How can a small protein cover a surface where exposed aromatic rings lie among many carboxylates and an arginine? The rings invite hydrophobic contact, but covering the charges beside them costs hydration. That was the problem posed by this site on a co-chaperone DjlA N-terminal domain-containing protein from Hyphomicrobiales.

Target sequence: MLSVFRNFLAELTGGGTDKGFGEDDHRLAAAALLHHVVAVDGEVTESERQRLHDLLQNRYGLDADATEDLMRAAEKADDEAVDFYRFTSVLKTRLDEIDREQIVAMMWDLVYADGRLTEFEDNVIWRVADLLGVSGRARLRLKKIVQSGGNVVADIAPQES

Starting minibinder: NPEIKKELKRLLRIFRKLKSIYEELMKELEEGDSEEIKKMIRETDSMLFRVEKMHKKLKKALQ

Predicted structure:
Amino acid sequence: MLSVFRNFLAELTGGGTDKGFGEDDHRLAAAALLHHVVAVDGEVTESERQRLHDLLQNRYGLDADATEDLMRAAEKADDEAVDFYRFTSVLKTRLDEIDREQIVAMMWDLVYADGRLTEFEDNVIWRVADLLGVSGRARLRLKKIVQSGGNVVADIAPQES
Amino acid sequence: NPEIKKELKRLLRIFRKLKSIYEELMKELEEGDSEEIKKMIRETDSMLFRVEKMHKKLKKALQ
């Protein structure tokens, strides 16, 4: 009985050993989702990789080496995953509604950089927003900002972050 | 490569069918909360996730 409860708590707190970015780390979960959407149409370009790097670095206040480590861990986590549920469950547990909207905003900013959104990218972002409990009105607002060329990440970013 | 393009067309048909199923299940969930519907949504999402990974691989092979 106690071991089951302890294992559950360990999963919530990152597995009990910190070897970088654990599976319970919301930054890893977010980065894995961002990697998934940017990679869905094939090879990730250097421009897309740099944009992902900048988004993660700015959002989480990481130095360049830590950001590179996060990106590598995210790629591995995405490659090994079989669905979104592990990632979205972590994000729902750790983040409030505004922070979850921020994840969706980052996804749109990342893929809409050249003004094009593929059918697969659109569907990925829509499903992630559903699983994160982002309201339909919030989704439409964020999408409208991106389509008009606005900076969707800055529009909803927390002021102290 | 015409073989990869043929597989992409097939994958797109599967993707669109799964997307339609997912959207219908989400509508049903809004009309009545059900653990069975939630399970079906999760399964459909897992299938879409696998389709996305295959799409990535086929697109890389075409490039």

All structures and binding outcomes here were computed, and none came from an assay.

The 63-residue binder used two helices. Helix 1 lay along the target from E119 to D130. Helix 2 reached the target's H36 to E43 and D78 to Y85 stretches, as well as its F120, V124 and R127. Each variant was built on the best design so far, the incumbent, and compared with it. All replacements were in the binder.

The first variant, L12I/R16F/E52R, was predicted to impair binding severely. L12 had touched target F120, R16 had paired with target E119, and E52 had bridged target H36 and R127. No reliable bound structure emerged. Placing arginine beside R127 plausibly caused repulsion, though the other replacements may have contributed.

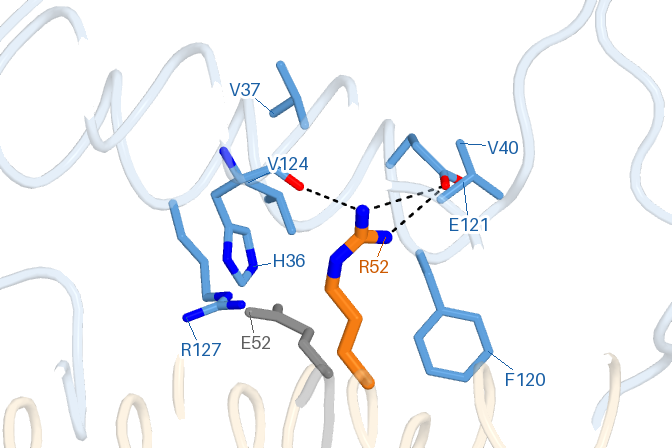
E52R is shown near target H36, V40 and R127, with the old side chain gray, the new one orange and target residues blue. Dashes in these pictures mark polar contacts in a single prediction; the text counts only contacts that most of the models share.

S46N/L48E/H55G also brought a large predicted impairment. S46 had only grazed the target, but L48 had rested against its R127, and H55 had hydrogen-bonded to its V40 backbone while touching D41 and F120. The variant could not be placed with confidence. Glycine removes a side chain and tends to loosen helices, making it one suspect.

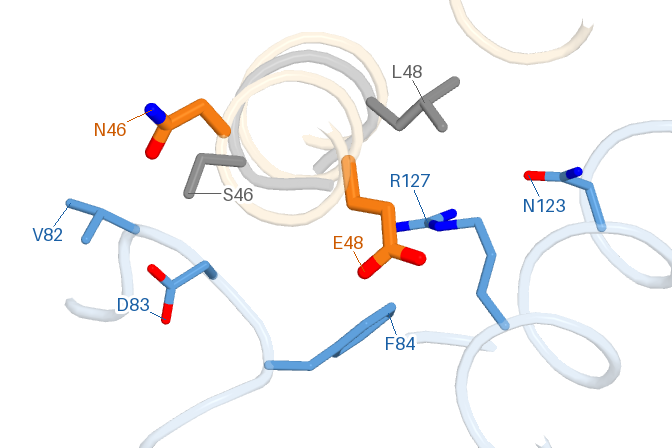
S46N and L48E are laid onto the earlier design's pose, near target V82, D83 and R127.

With R42Q/K53N/H55N, predicted binding was impaired. Q42 still touched target Y85, and N55 kept the bond to target V40 while losing contact with D41. K53 had hydrogen-bonded to the target backbone at D78, D79 and A81, and the shorter N53 did not, a likely cost despite a new salt bridge from binder K59 to target D41.

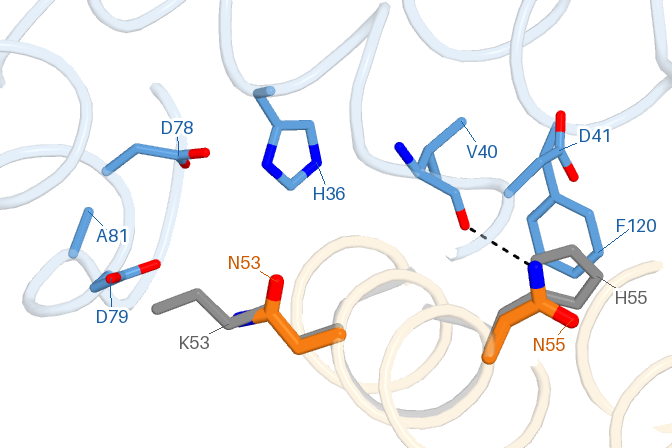
H55N and K53N appear with target V40, D78, D79, A81 and F120.

K56R alone was predicted to improve binding and became the incumbent. The lysine had formed a salt bridge with target D79. Arginine paired with both D78 and D79 and hydrogen-bonded to the target's A39 backbone. Its broad guanidinium group apparently suited this cluster of oxygens well enough to outweigh lost contact with target V40.

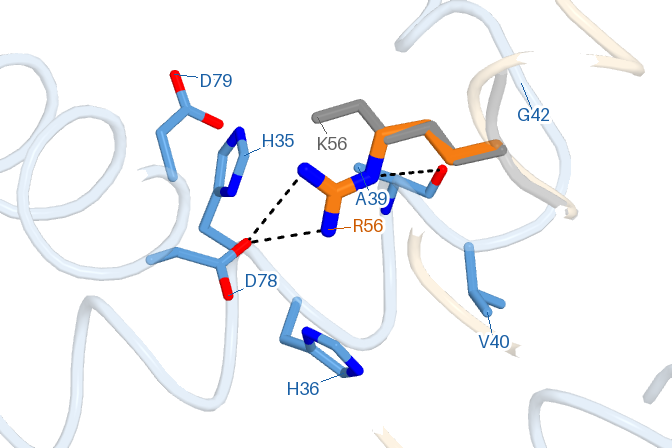
K56R is shown among target A39, V40, D78 and D79.

F15N/K19M/F49V improved predicted binding further, and all three replacements were carried forward. N15 gave up contact with target E119 but stayed against F120 and hydrogen-bonded to N123. M19 still touched target N123, without lysine's salt bridge to E119. V49 retained the target's V82 to F84 while releasing H36 and A81. Large rings thus seemed dispensable at binder positions 15 and 49, although no single replacement could be credited.

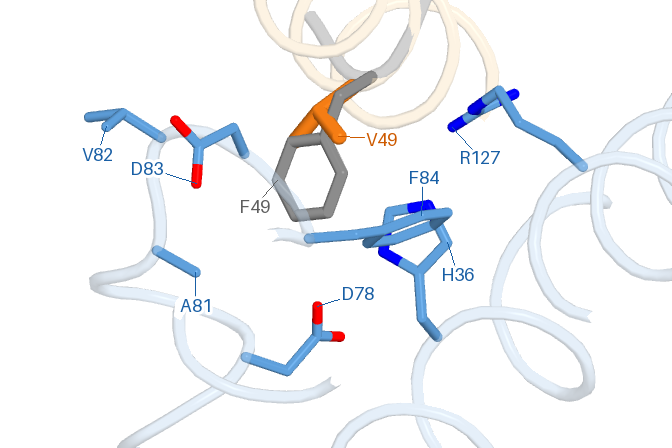
F49V is shown beside target H36 and A81 to F84.

Next, E23K/M26V/K60R was predicted to improve binding and took over as incumbent. E23 had lacked a steady partner, whereas K23 lay against target W126. V26 kept contact with target D130, as did R60 with target G42 and E43. Binder Y22 also gained contact with W126 and a hydrogen bond to D130. The added positive charge may have suited this acidic surface, but the replacements were not tested separately.

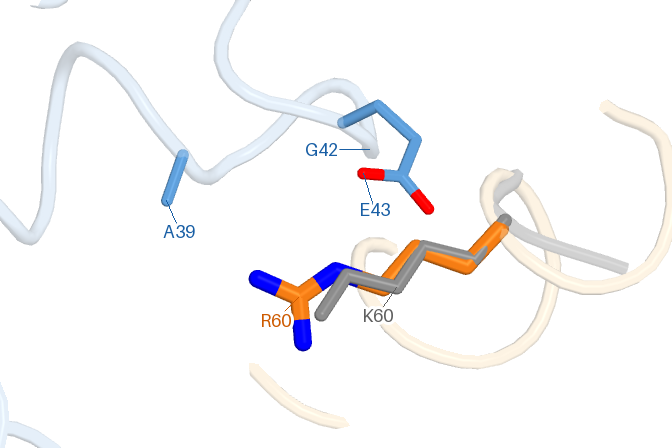
K60R appears with target A39, G42 and E43.

L11F was predicted to impair binding. Both leucine and phenylalanine only brushed target F120, so the contacts did not explain the result.

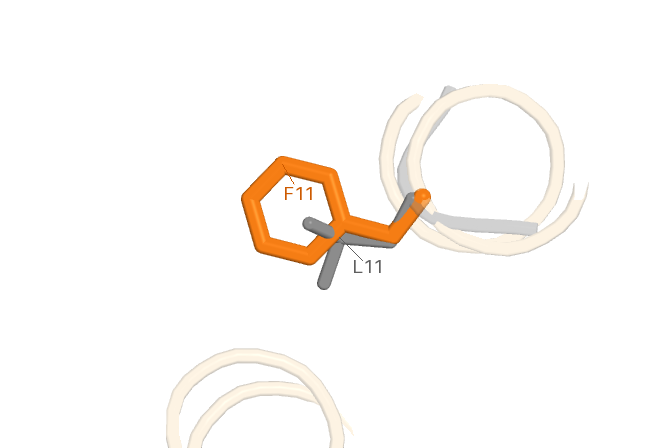
L11F is shown with no target residue close enough to draw.

For M19R/V26I/R42K, the prediction was again impaired binding. R19 gained a hydrogen bond to target N123 while binder N15 lost its own, suggesting competition for one partner. I26 did not hold valine's contact with target D130, and K42 stayed on target Y85.

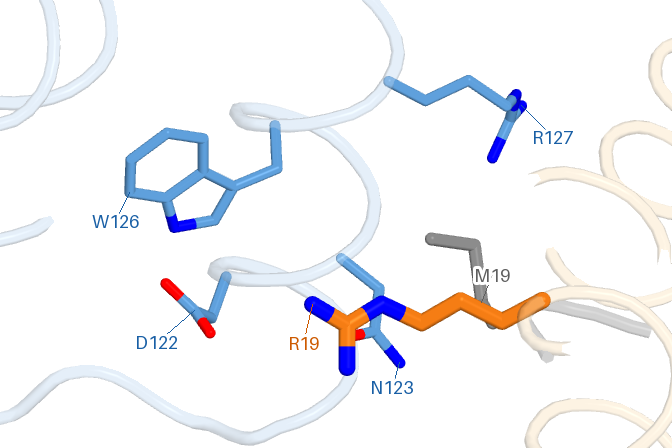
M19R is shown near target D122, N123, W126 and R127.

L12D/R16Y/Y22F impaired binding in the prediction. D12 and Y16 largely withdrew from target F120 and E119, removing nonpolar contact and a salt bridge. F22 reached target L131 but left W126 and, lacking a hydroxyl, could not hydrogen-bond to D130. Any of these losses could have mattered.

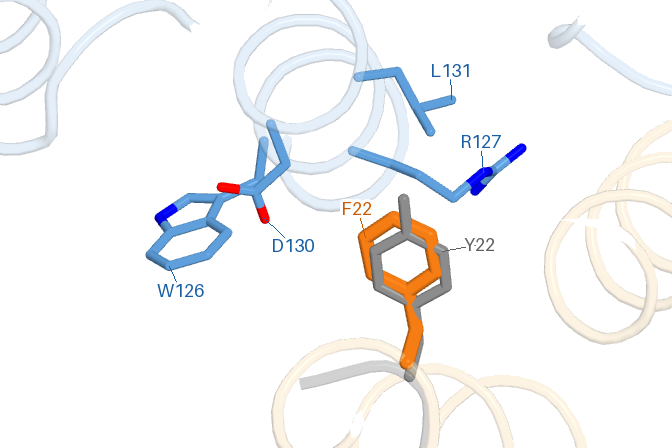
Y22F appears with target W126, R127, D130 and L131.

L48R/V49A/Q63Y was predicted to impair binding greatly. L48 had lain against target R127, V49 against target V82 to F84, and the terminal Q63 had bonded to the target's E43 backbone. There was no trustworthy complex to inspect. Both charges tried at position 48 had now accompanied large setbacks, hinting at a nonpolar preference, though neither was tested alone.

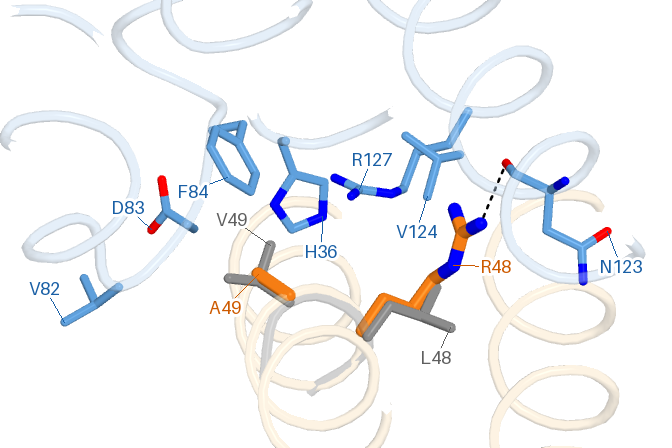
V49A and L48R are shown near target V82, D83, F84 and R127.

L11Y likewise impaired predicted binding. Tyrosine, like leucine, scarcely met target F120, leaving no clear explanation at the interface.

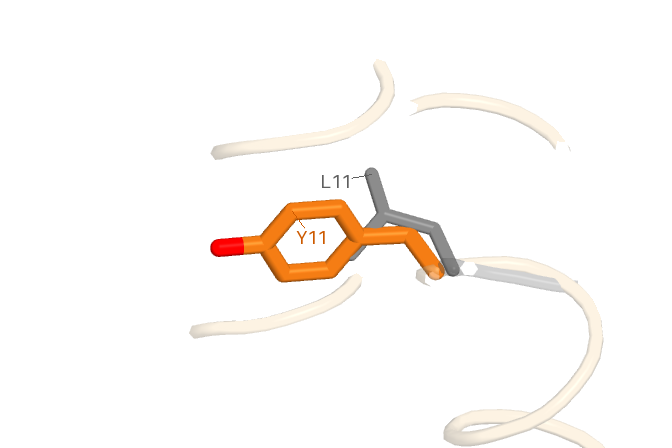
L11Y is shown with no target residue within drawing distance.

R16E/D45P/K53M produced a severe predicted impairment. The incumbent's R16 and D45 had paired with target E119 and R127 respectively, and K53 had donated hydrogen bonds to the target backbone. With no dependable pose, the causes remained conjecture: glutamate could repel E119, proline could distort helix 2, and methionine could not replace lysine's bonds.

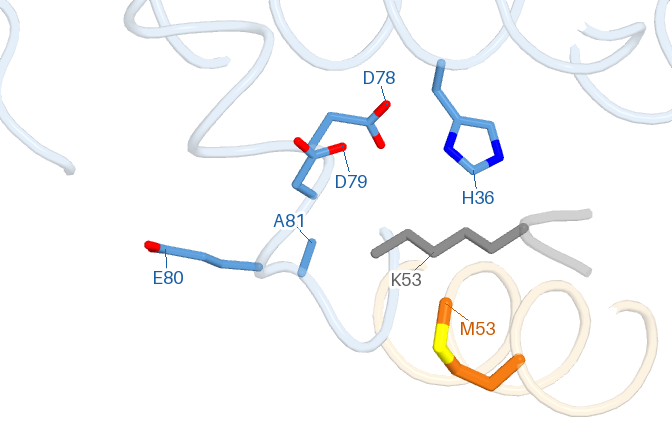
K53M is laid onto the earlier design's pose, beside target H36 and D78 to A81.

Under L11W/D45G/R56I, predicted binding was also heavily impaired. W11 remained peripheral. G45 lost aspartate's salt bridge to target R127 and its bond to the F84 backbone, while I56 touched target A39 and V40 but could not pair with D78 or D79. Nonpolar contact probably made a poor substitute for those polar links.

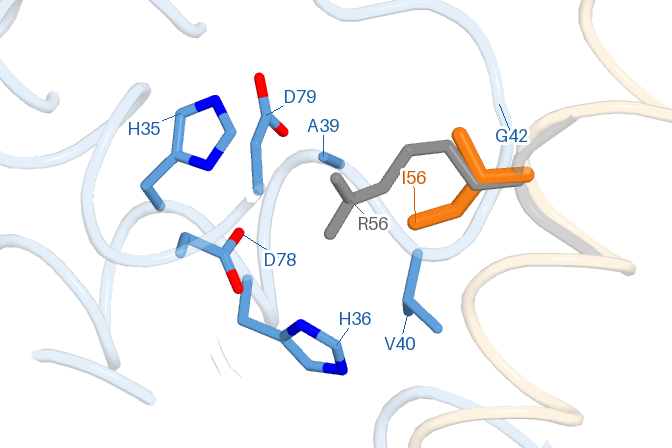
R56I is shown among target A39, V40, D78 and D79.

On its own, Y22D was predicted to impair binding. Tyrosine had spanned target W126, R127 and D130, hydrogen-bonding to the last. Aspartate kept only the packing against R127 and put a negative charge near D130, so lost coverage and repulsion were both plausible causes.

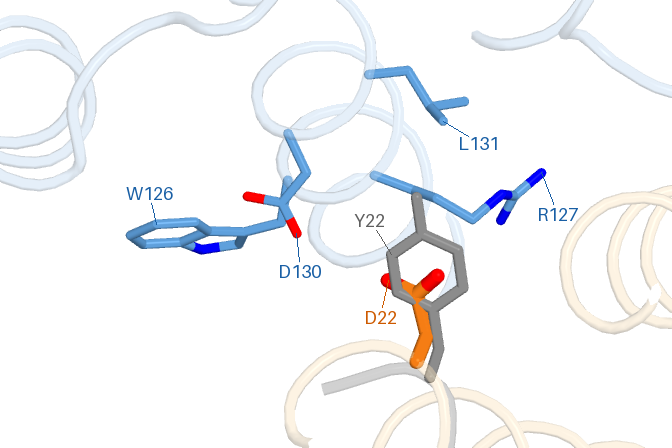
Y22D appears beside target W126, R127 and D130.

R42A/E52D/R60Q impaired computed binding. A42 still touched target Y85. D52 preserved the links to target H36 and R127 but no longer reached F120 or V124, and Q60 lost target E43. Glutamate's extra length may therefore have mattered alongside its charge.

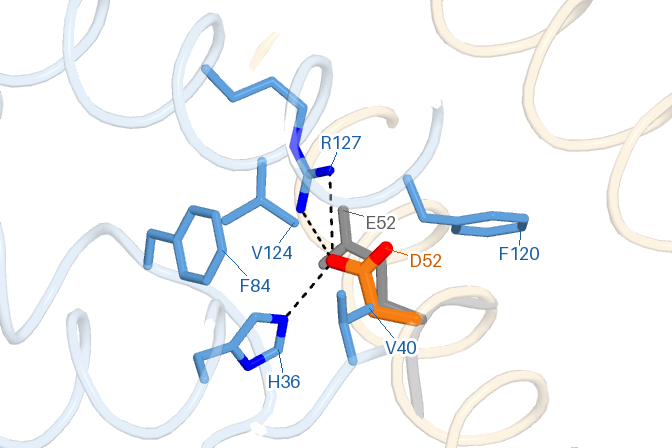
E52D is shown with target H36, F120, V124 and R127.

M19R/K23E/V49I was predicted to impair binding. R19 added a salt bridge to target D122 and a hydrogen bond to N123, and I49 reached target H36. However, binder N15 again lost its bond to N123, and E23 lost lysine's contact with target W126. The new contacts apparently did not repay those losses.

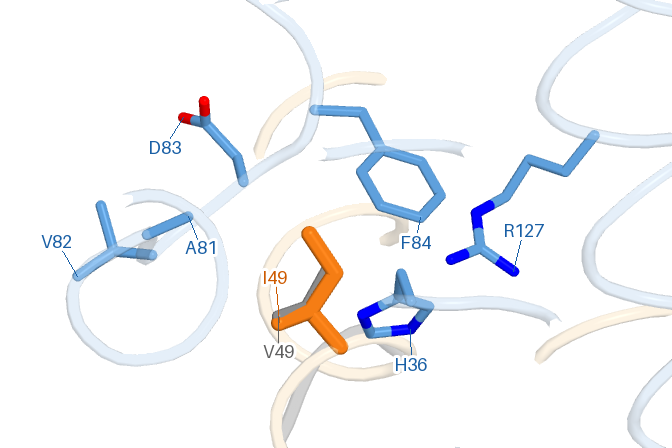
V49I appears with target H36, V82, D83 and F84.

The best design overall carried F15N/K19M/E23K/M26V/F49V/K56R/K60R. Together these were predicted to improve binding greatly over the start, with a confidently modelled interface.

Final sequence: NPEIKKELKRLLRINRKLMSIYKELVKELEEGDSEEIKKMIRETDSMLVRVEKMHRKLKRALQ

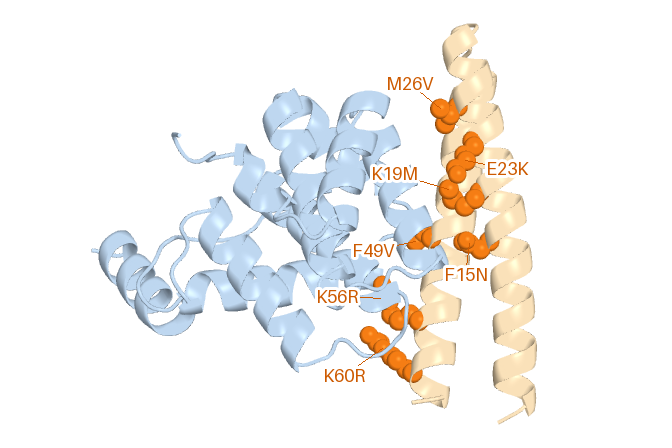
The whole final complex is shown with the target pale blue, the binder pale orange and side chains that differ from the start as orange spheres.

On binder helix 2, the predictions favored basic side chains facing the target's acids and backbone oxygens. The clearest case was R56 against target A39, D78 and D79. Evidence from combined replacements also supported K53, the acids D45 and E52 at target R127, nonpolar L48 and V49, H55 at target V40, and a long basic residue at position 60.

On helix 1, they favored Y22 across target W126 to D130 and, less certainly, L12 on target F120, R16 at target E119, N15 and M19 at target N123, and K23 on target W126. They disfavored aromatics at binder position 11 and aspartate at 22. Arginine at 19 or 52, charge at 48, and glycine or proline within helix 2 appeared only in combinations predicted to impair binding, and so looked best avoided.